An RNA-binding S4 domain-containing protein from Actinomycetes presents a chemically mixed site, in which small and nonpolar side chains lie beside an amide and a carboxylate. A nanobody must cover the nonpolar surface without leaving those polar groups buried and unpaired. Every structure and binding effect described here, however plausible, is computed and has not been measured.

Target sequence: MAHPGTEPVDVPIRDTAIRLGQFLKLSGLIDSGADAKAVIANGLVTVNGEVENRRGRQLQPADVVMFAGRGARVAAG

Starting nanobody: DVQLVESGGGVVQPGGSLRLSCVASGYTSRLFMMGWYRQAPGKEREKVAHIYSDGVTEYADSAKGRFTISRDESKNTVYLQMNSLRPEDTAAYYCRALELRRSASYWGQGTLVTVSS

Predicted complex (target, then binder):
């Protein structure tokens, strides 16, 4: 069943990759770096449907990050 | 420190309903997330539902359509309404809260739900 409000928002990056912690801030899913560390460590963030515990996980275009029912997709700049 | 007290567990027949409550106290800053987890004998603890401070909710696939998480902000209490209960829902249910600025997660002592005929 489709959920109109659950489609990830495309978020362009300047480089060929970005770290998960930085992407959470860039995308606006999280307010600060401290928030990113906390939510990742507590298992609240998924990458491509799987819980990711590493703030330094490298993301590439097409990767989808989900947090608190909201999502962002990495897009080429 | 945050204290979480669960209540509302019990024994119920398949198809029945229960409402779990979790009262939070002792927090010094806004609780970013409150939620319910469960652990059946011999299994790992698993997420059932989360509710965030902005009202957004999340559910495990096993809970969607049967369970509803809600929050009474005036009492800092979170509820889990469980309908259409099945024997597979038998577990200890734990309340969880995340106090974001401290990067700290807290757990209640649990309340037992038994679904059997």
């Amino acid at each position: 069943m489709a959920h109109p409000g659950t489609e990830p928002v495309d978020v362009p990056i300047r480089d060929t990759a970005i770290r998960l912690g930085q992407f959470l801030k860039l995308s606006g899913l999280i307010d600060s770096g401290a928030d990113a560390k906390a939510v990742i460590a507590n298992g609240l963030v998924t990458v491509n449907g799987e819980v990711e515990n590493r703030r330094g996980r490298q993301l590439q275009p097409a990767d989808v990050v989900m947090f608190a029912g909201r999502g962002a997709r990495v897009a080429a700049g | 420190d945050v204290q979480l007290v669960e209540s509302g567990g019990g024994v119920v027949q398949p198809g029945g309903s229960l409402r779990l409550s979790c009262v939070a106290s002792g927090y010094t800053s806004r609780l970013f997330m409150m939620g319910w987890y469960r652990q059946a004998p011999g299994k790992e603890r698993e997420k059932v539902a989360h509710i965030y401070s902005d009202g957004v909710t999340e559910y495990a696939d096993s809970a969607k359509g049967r369970f509803t998480i809600s929050r009474d902000e005036s009492k800092n209490t979170v509820y889990l309404q469980m309908n259409s209960l099945r024997p597979e829902d038998t577990a200890a249910y734990y309340c969880r809260a995340l106090e974001l600025r401290r990067s700290a997660s807290y757990w209640g002592q649990g309340t037992l739900v038994t679904v059997s005929s």

On the target, the site takes in A38, V39 and N42 in helix, F67 on a strand, and A34, D35, L44, A68 and G69 in loops. Residues are numbered sequentially along each chain, not by an antibody scheme. All swaps are in the nanobody, and each mutant is compared with its parent, the best design up to that point.

## Mutant 1: R96T and L100Y

With R96T and L100Y in CDR3, the nanobody is predicted to bind worse. In the parent, R96 hydrogen-bonds to the target's N42, including its backbone, and L100 rests against the target's D35. The mutant yields no reliable model of the complex. Threonine may be too short to reach N42, or tyrosine too bulky for its place, but the effects cannot be separated.

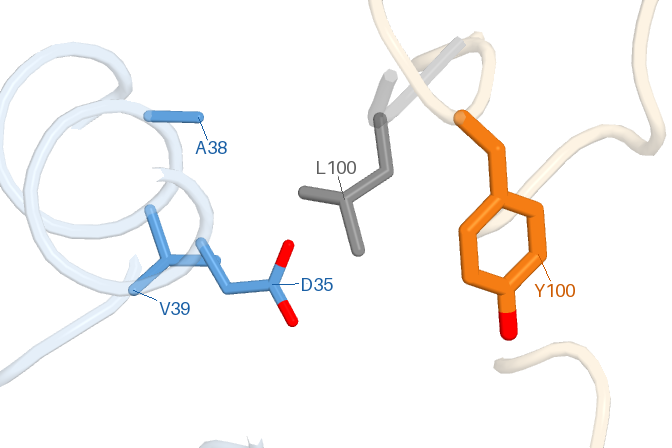
L100Y is overlaid on the parent's pose near target D35, A38 and V39, with the old side chain gray, the new one orange and target residues blue. Dashes in these pictures mark polar contacts in a single prediction; the discussion ignores those that don't recur across predictions.

## Mutant 2: S105G

The CDR3 swap S105G is expected to reduce affinity. S105 only grazes the target's N42, yet without it the binding mode becomes uncertain. So slight a contact hardly explains the result. Glycine removes a hydroxyl and frees the backbone, which may make the loop harder to hold in shape.

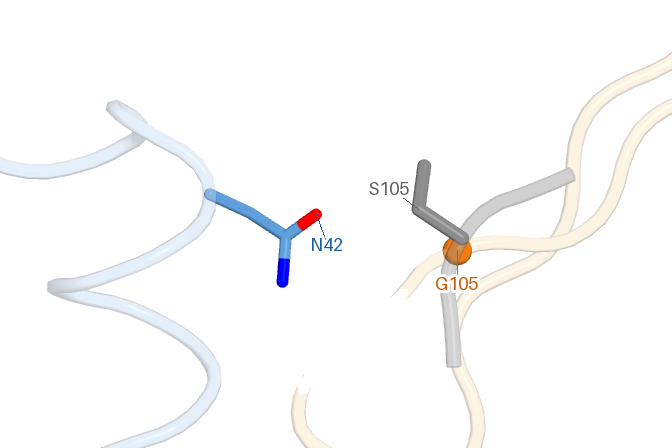
S105G is shown beside target N42.

## Mutant 3: Y52L and S103Q

When Y52L in CDR2 is paired with S103Q in CDR3, predicted binding is reduced. The parent's Y52 lies against the target's A68, while S103 just brushes the target's A38. The mutant cannot be placed with confidence. Leucine lacks the flat ring that covers the alanine, and glutamine needs more room than serine, so either could be responsible.

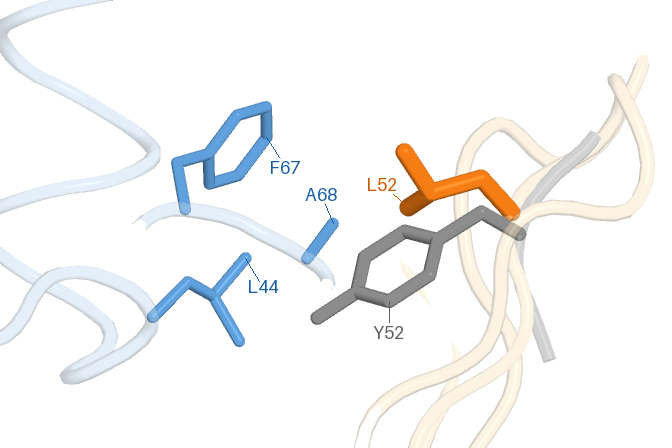
Y52L is shown with target L44, F67 and A68.

## Mutant 4: F32D and S105V

The mutant carrying F32D in CDR1 and S105V in CDR3 is predicted to bind worse. F32 sits against the target's V39 and F67 in the parent, and S105 is at the edge of the target's N42. No dependable complex emerges after the swaps. A carboxylate would be costly to bury against such nonpolar partners, although the valine may contribute too.

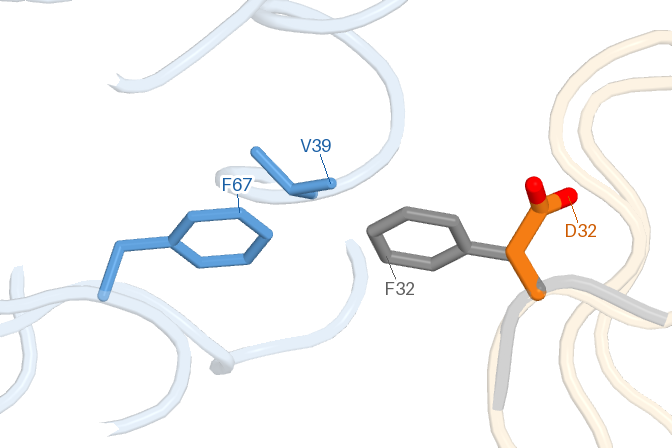
F32D is overlaid on the parent's pose near target V39 and F67.

## Mutant 5: R96N

On its own, R96N in CDR3 is expected to reduce affinity. The parent's hydrogen bonds from R96 to the target's N42 give way to an unresolved binding mode. Asparagine can donate hydrogen bonds, but it is uncharged and much shorter than arginine. Together with the threonine in mutant 1, this suggests that polarity is not enough and that reach or charge matters here.

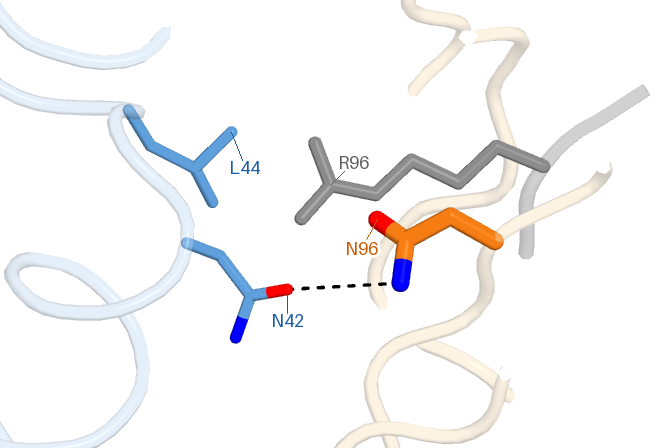
R96N is shown with target N42 and L44.

## Mutant 6: D54V and L98Y

Combining D54V in CDR2 with L98Y in CDR3 gives a nanobody that is predicted to bind worse. In the parent, D54 forms a salt bridge with the target's R70, and L98 leans on the target's N42. The mutant has no trustworthy pose. Valine cannot pair with a charge, and tyrosine brings a hydroxyl that needs water or a partner, but neither swap is tested alone.

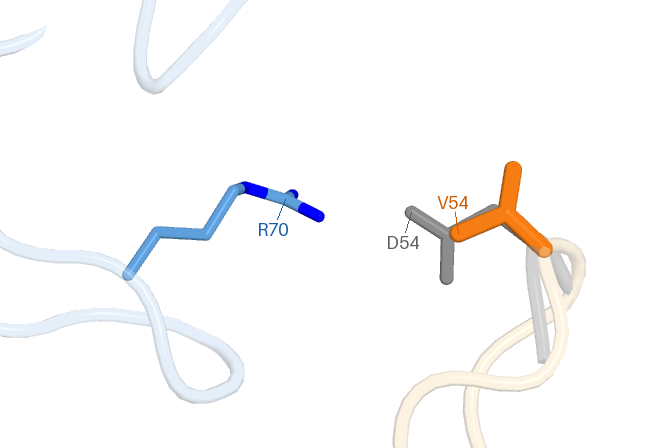
D54V is overlaid on the parent's pose near target R70.

## Mutant 7: R30H

With the single CDR1 swap R30H, predicted binding is improved. Neither arginine nor histidine makes a steady contact with the target, and the differences appear elsewhere. L98 gains packing on the target's L44, and L100 on the target's A38 and V39. D54 loses its salt bridge to target R70, while R96 keeps only its backbone bond to target N42.

The effect seems indirect: a shorter, mostly neutral side chain may let the loops settle differently. This mutant becomes the parent.

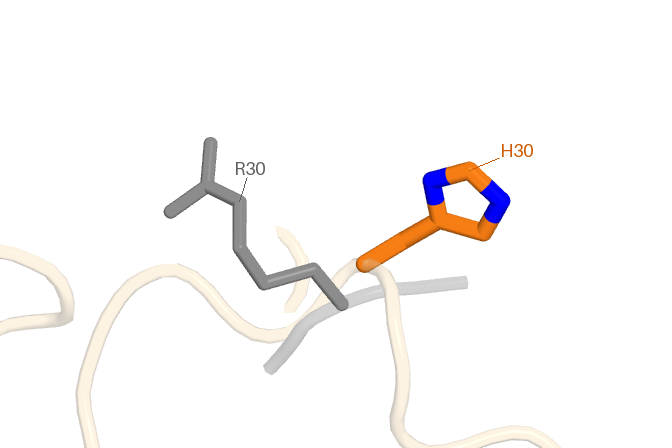
R30H is shown with the old binder laid onto the new pose, with no target residue close enough to draw.

## Mutant 8: L98F and S103D

The CDR3 swaps L98F and S103D leave predicted binding essentially unchanged. F98 covers the target's N42 and L44, as leucine does. In this parent S103 hydrogen-bonds to N42, and D103 retains that bond while also packing on the target's A38. Meanwhile, L100 loses its contacts with target A38 and V39. Gains and losses may cancel, and the parent is kept.

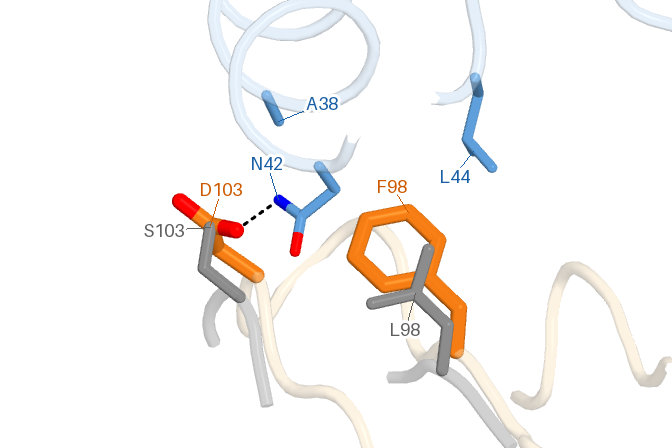
L98F and S103D are shown with target A38, N42 and L44.

## Mutant 9: S103G and S105V

Introducing S103G and S105V into CDR3 is expected to reduce affinity sharply. The parent's S103 hydrogen-bonds to the target's N42, with S105 lightly touching the same residue. The mutant finds no convincing position on the target. Neither new residue has a polar side chain, so the N42 amide may be left short of partners.

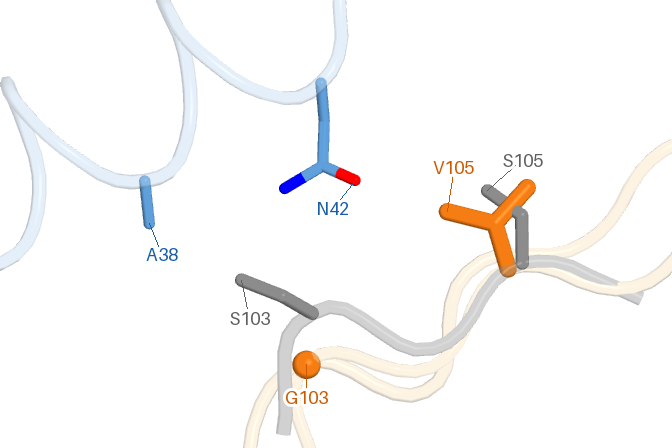
S103G and S105V are overlaid on the parent's pose near target A38 and N42.

## Mutant 10: E58F and S103F

With E58F in CDR2 and S103F in CDR3, the nanobody is predicted to bind far worse. E58 packs on the target's A68 and hydrogen-bonds to the backbone of A68 and G69, while S103 bonds to the target's N42. No reliable complex is obtained for the mutant. Phenyl rings cannot replace these bonds and may crowd both places, though each swap's share is unknown.

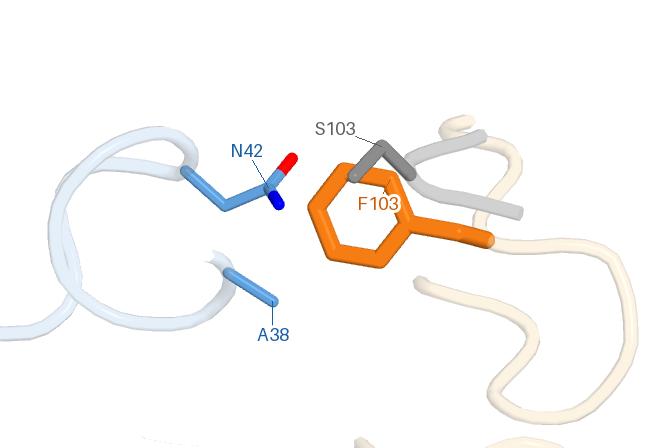
S103F is overlaid on the parent's pose near target A38 and N42.

## Mutant 11: Y52F and R96F

Predicted binding is greatly reduced by Y52F in CDR2 together with R96F in CDR3. In the parent, Y52 covers the target's A68 and R96 bonds to the backbone of the target's N42. The mutant's placement is uncertain. F52 keeps the ring, whereas F96 loses all side-chain hydrogen bonding, in line with the other losses at position 96. A role for the tyrosine hydroxyl cannot be excluded.

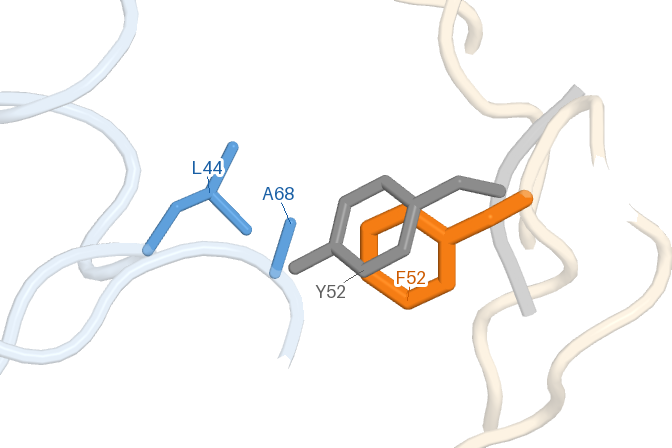
Y52F is shown with target L44 and A68.

## Mutant 12: Y52K

The lone CDR2 swap Y52K is predicted to bind far worse. The contact between Y52 and the target's A68 is replaced by no well-defined complex. A flexible, charged lysine is probably a poor substitute for a rigid ring against an alanine methyl group. This mutant shows that position 52 is sensitive in its own right.

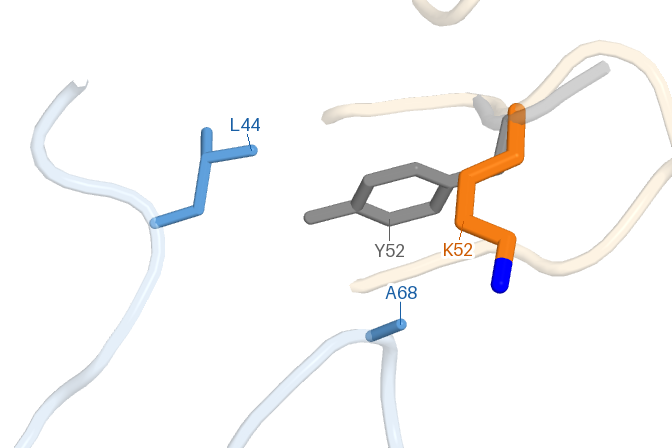
Y52K is overlaid on the parent's pose near target L44 and A68.

## Mutant 13: V56S and L98F

Together, V56S in CDR2 and L98F in CDR3 are expected to enhance affinity. Position 56 skims the target's A68 before and after, and F98 keeps leucine's contacts with the target's N42 and L44. L100 shifts from target A38 and V39 to target D35.

These contacts do not clearly explain the gain. Serine may suit a partly exposed position, and phenylalanine may cover L44 more fully. L98F also appears in mutant 8, but with another partner, so neither swap can be credited alone. Both are carried forward.

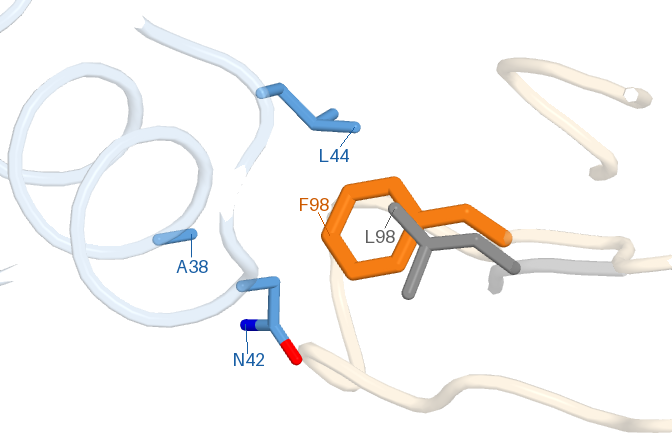
L98F is shown with target A38, N42 and L44.

## Mutant 14: E58D and S105N

The mutant with E58D in CDR2 and S105N in CDR3 is predicted to bind better. D58 keeps the packing and backbone hydrogen bond at the target's A68 but gives up the bond to the target's G69. N105 hydrogen-bonds to the target's N42, which serine only grazes. Elsewhere, Y52 gains packing on target F67, and S56 a hydrogen bond to target R70.

The shorter acid may draw CDR2 closer, while asparagine offers N42 a complementary amide. The pair enters the parent together.

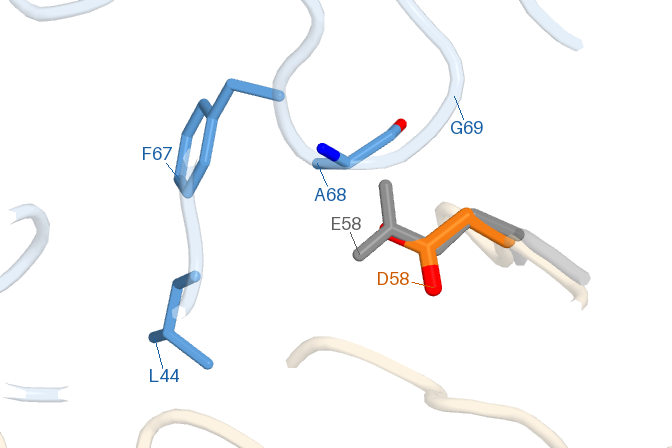
E58D is shown with target L44, F67, A68 and G69.

## Mutant 15: S103L

With S103L alone in CDR3, predicted binding is greatly reduced. Serine's hydrogen bond to the target's N42 disappears, and leucine makes only a glancing contact with the target's A38. Aspartate keeps the bond and is tolerated in mutant 8, whereas glycine, glutamine and phenylalanine occur only in mutants predicted to bind worse. The position appears to need a short polar side chain.

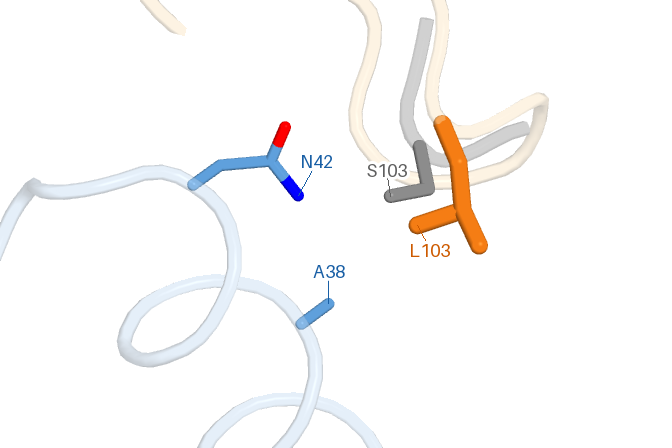
S103L is shown with target A38 and N42.

## Mutant 16: F98S and L100F

The CDR3 pair F98S and L100F is expected to reduce affinity substantially. In the parent, F98 lies across the target's N42 and L44, and L100 against the target's D35. The mutant has no credible docked arrangement. Serine would probably leave L44 uncovered, and a ring may fit poorly at position 100, as mutant 1 also hints without isolating it.

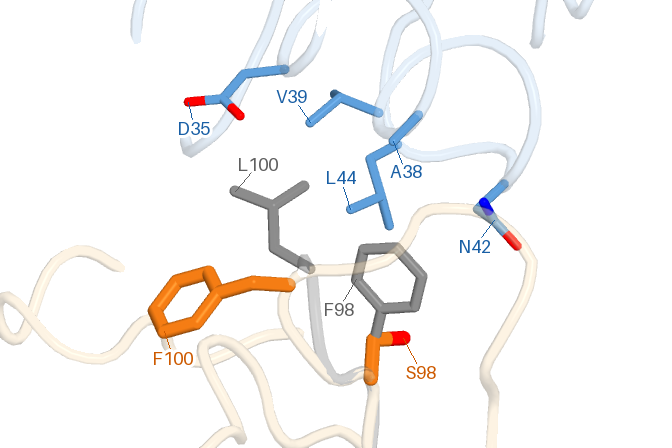
F98S and L100F are overlaid on the parent's pose near target D35, A38, V39, N42 and L44.

## Mutant 17: F32Y and D54W

With F32Y in CDR1 and D54W in CDR2, the nanobody is predicted to bind better. Y32 preserves the packing that F32 has in this parent, on the target's V39, L44 and F67. D54, whose salt bridge to the target's R70 is present again in the parent, gives way to a tryptophan that packs on F67. S56 also loses its bond to R70.

Broader aromatic cover of F67 may outweigh these polar contacts, and could be what the smaller valine of mutant 6 lacks. The contribution of F32Y is not separable, and both swaps are kept.

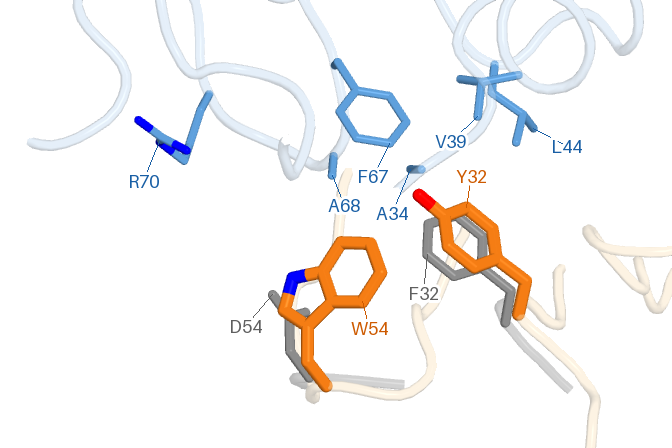
F32Y and D54W are shown with target A34, V39, L44, F67, A68 and R70.

## The resulting design

Mutant 17 is the best design overall, carrying R30H, F32Y, D54W, V56S, E58D, L98F and S105N. Its interface is modelled with confidence, and it is predicted to bind far better than the starting nanobody.

Final sequence: DVQLVESGGGVVQPGGSLRLSCVASGYTSHLYMMGWYRQAPGKEREKVAHIYSWGSTDYADSAKGRFTISRDESKNTVYLQMNSLRPEDTAAYYCRAFELRRSANYWGQGTLVTVSS

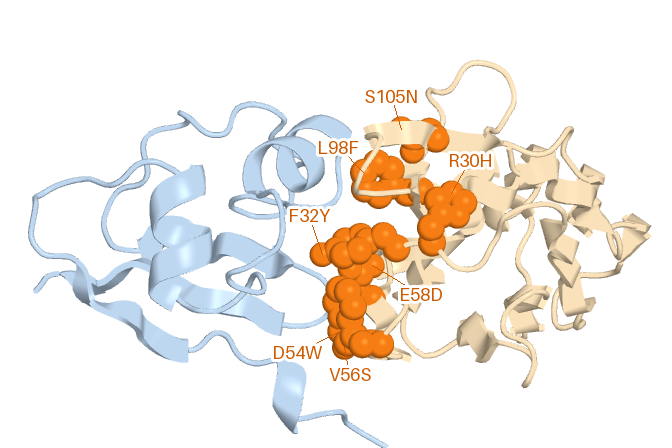
The final complex is shown with the target pale blue, the binder pale orange and the side chains that differ from the start as orange spheres.

## What the target wants

The predictions favor aromatic cover over the target's V39, L44, F67 and A68, supplied by the nanobody's Y32, Y52, W54 and F98. Around the target's N42 they favor hydrogen-bonding groups of suitable length: a long arginine at binder position 96 for the backbone, a short polar residue at 103 and asparagine at 105. An acid at binder position 58 pairs with the backbone of target A68, with a small S56 packed nearby. Histidine is preferred to arginine at binder position 30 despite making no steady contact, and a salt bridge to target R70 appears dispensable.

The predictions argue against lysine at binder position 52, a shortened side chain at 96, leucine at 103 and glycine at 105. With less certainty, because the evidence comes from paired swaps, they also disfavor a charge at 32, serine at 98 and aromatic rings at 58, 96, 100 or 103.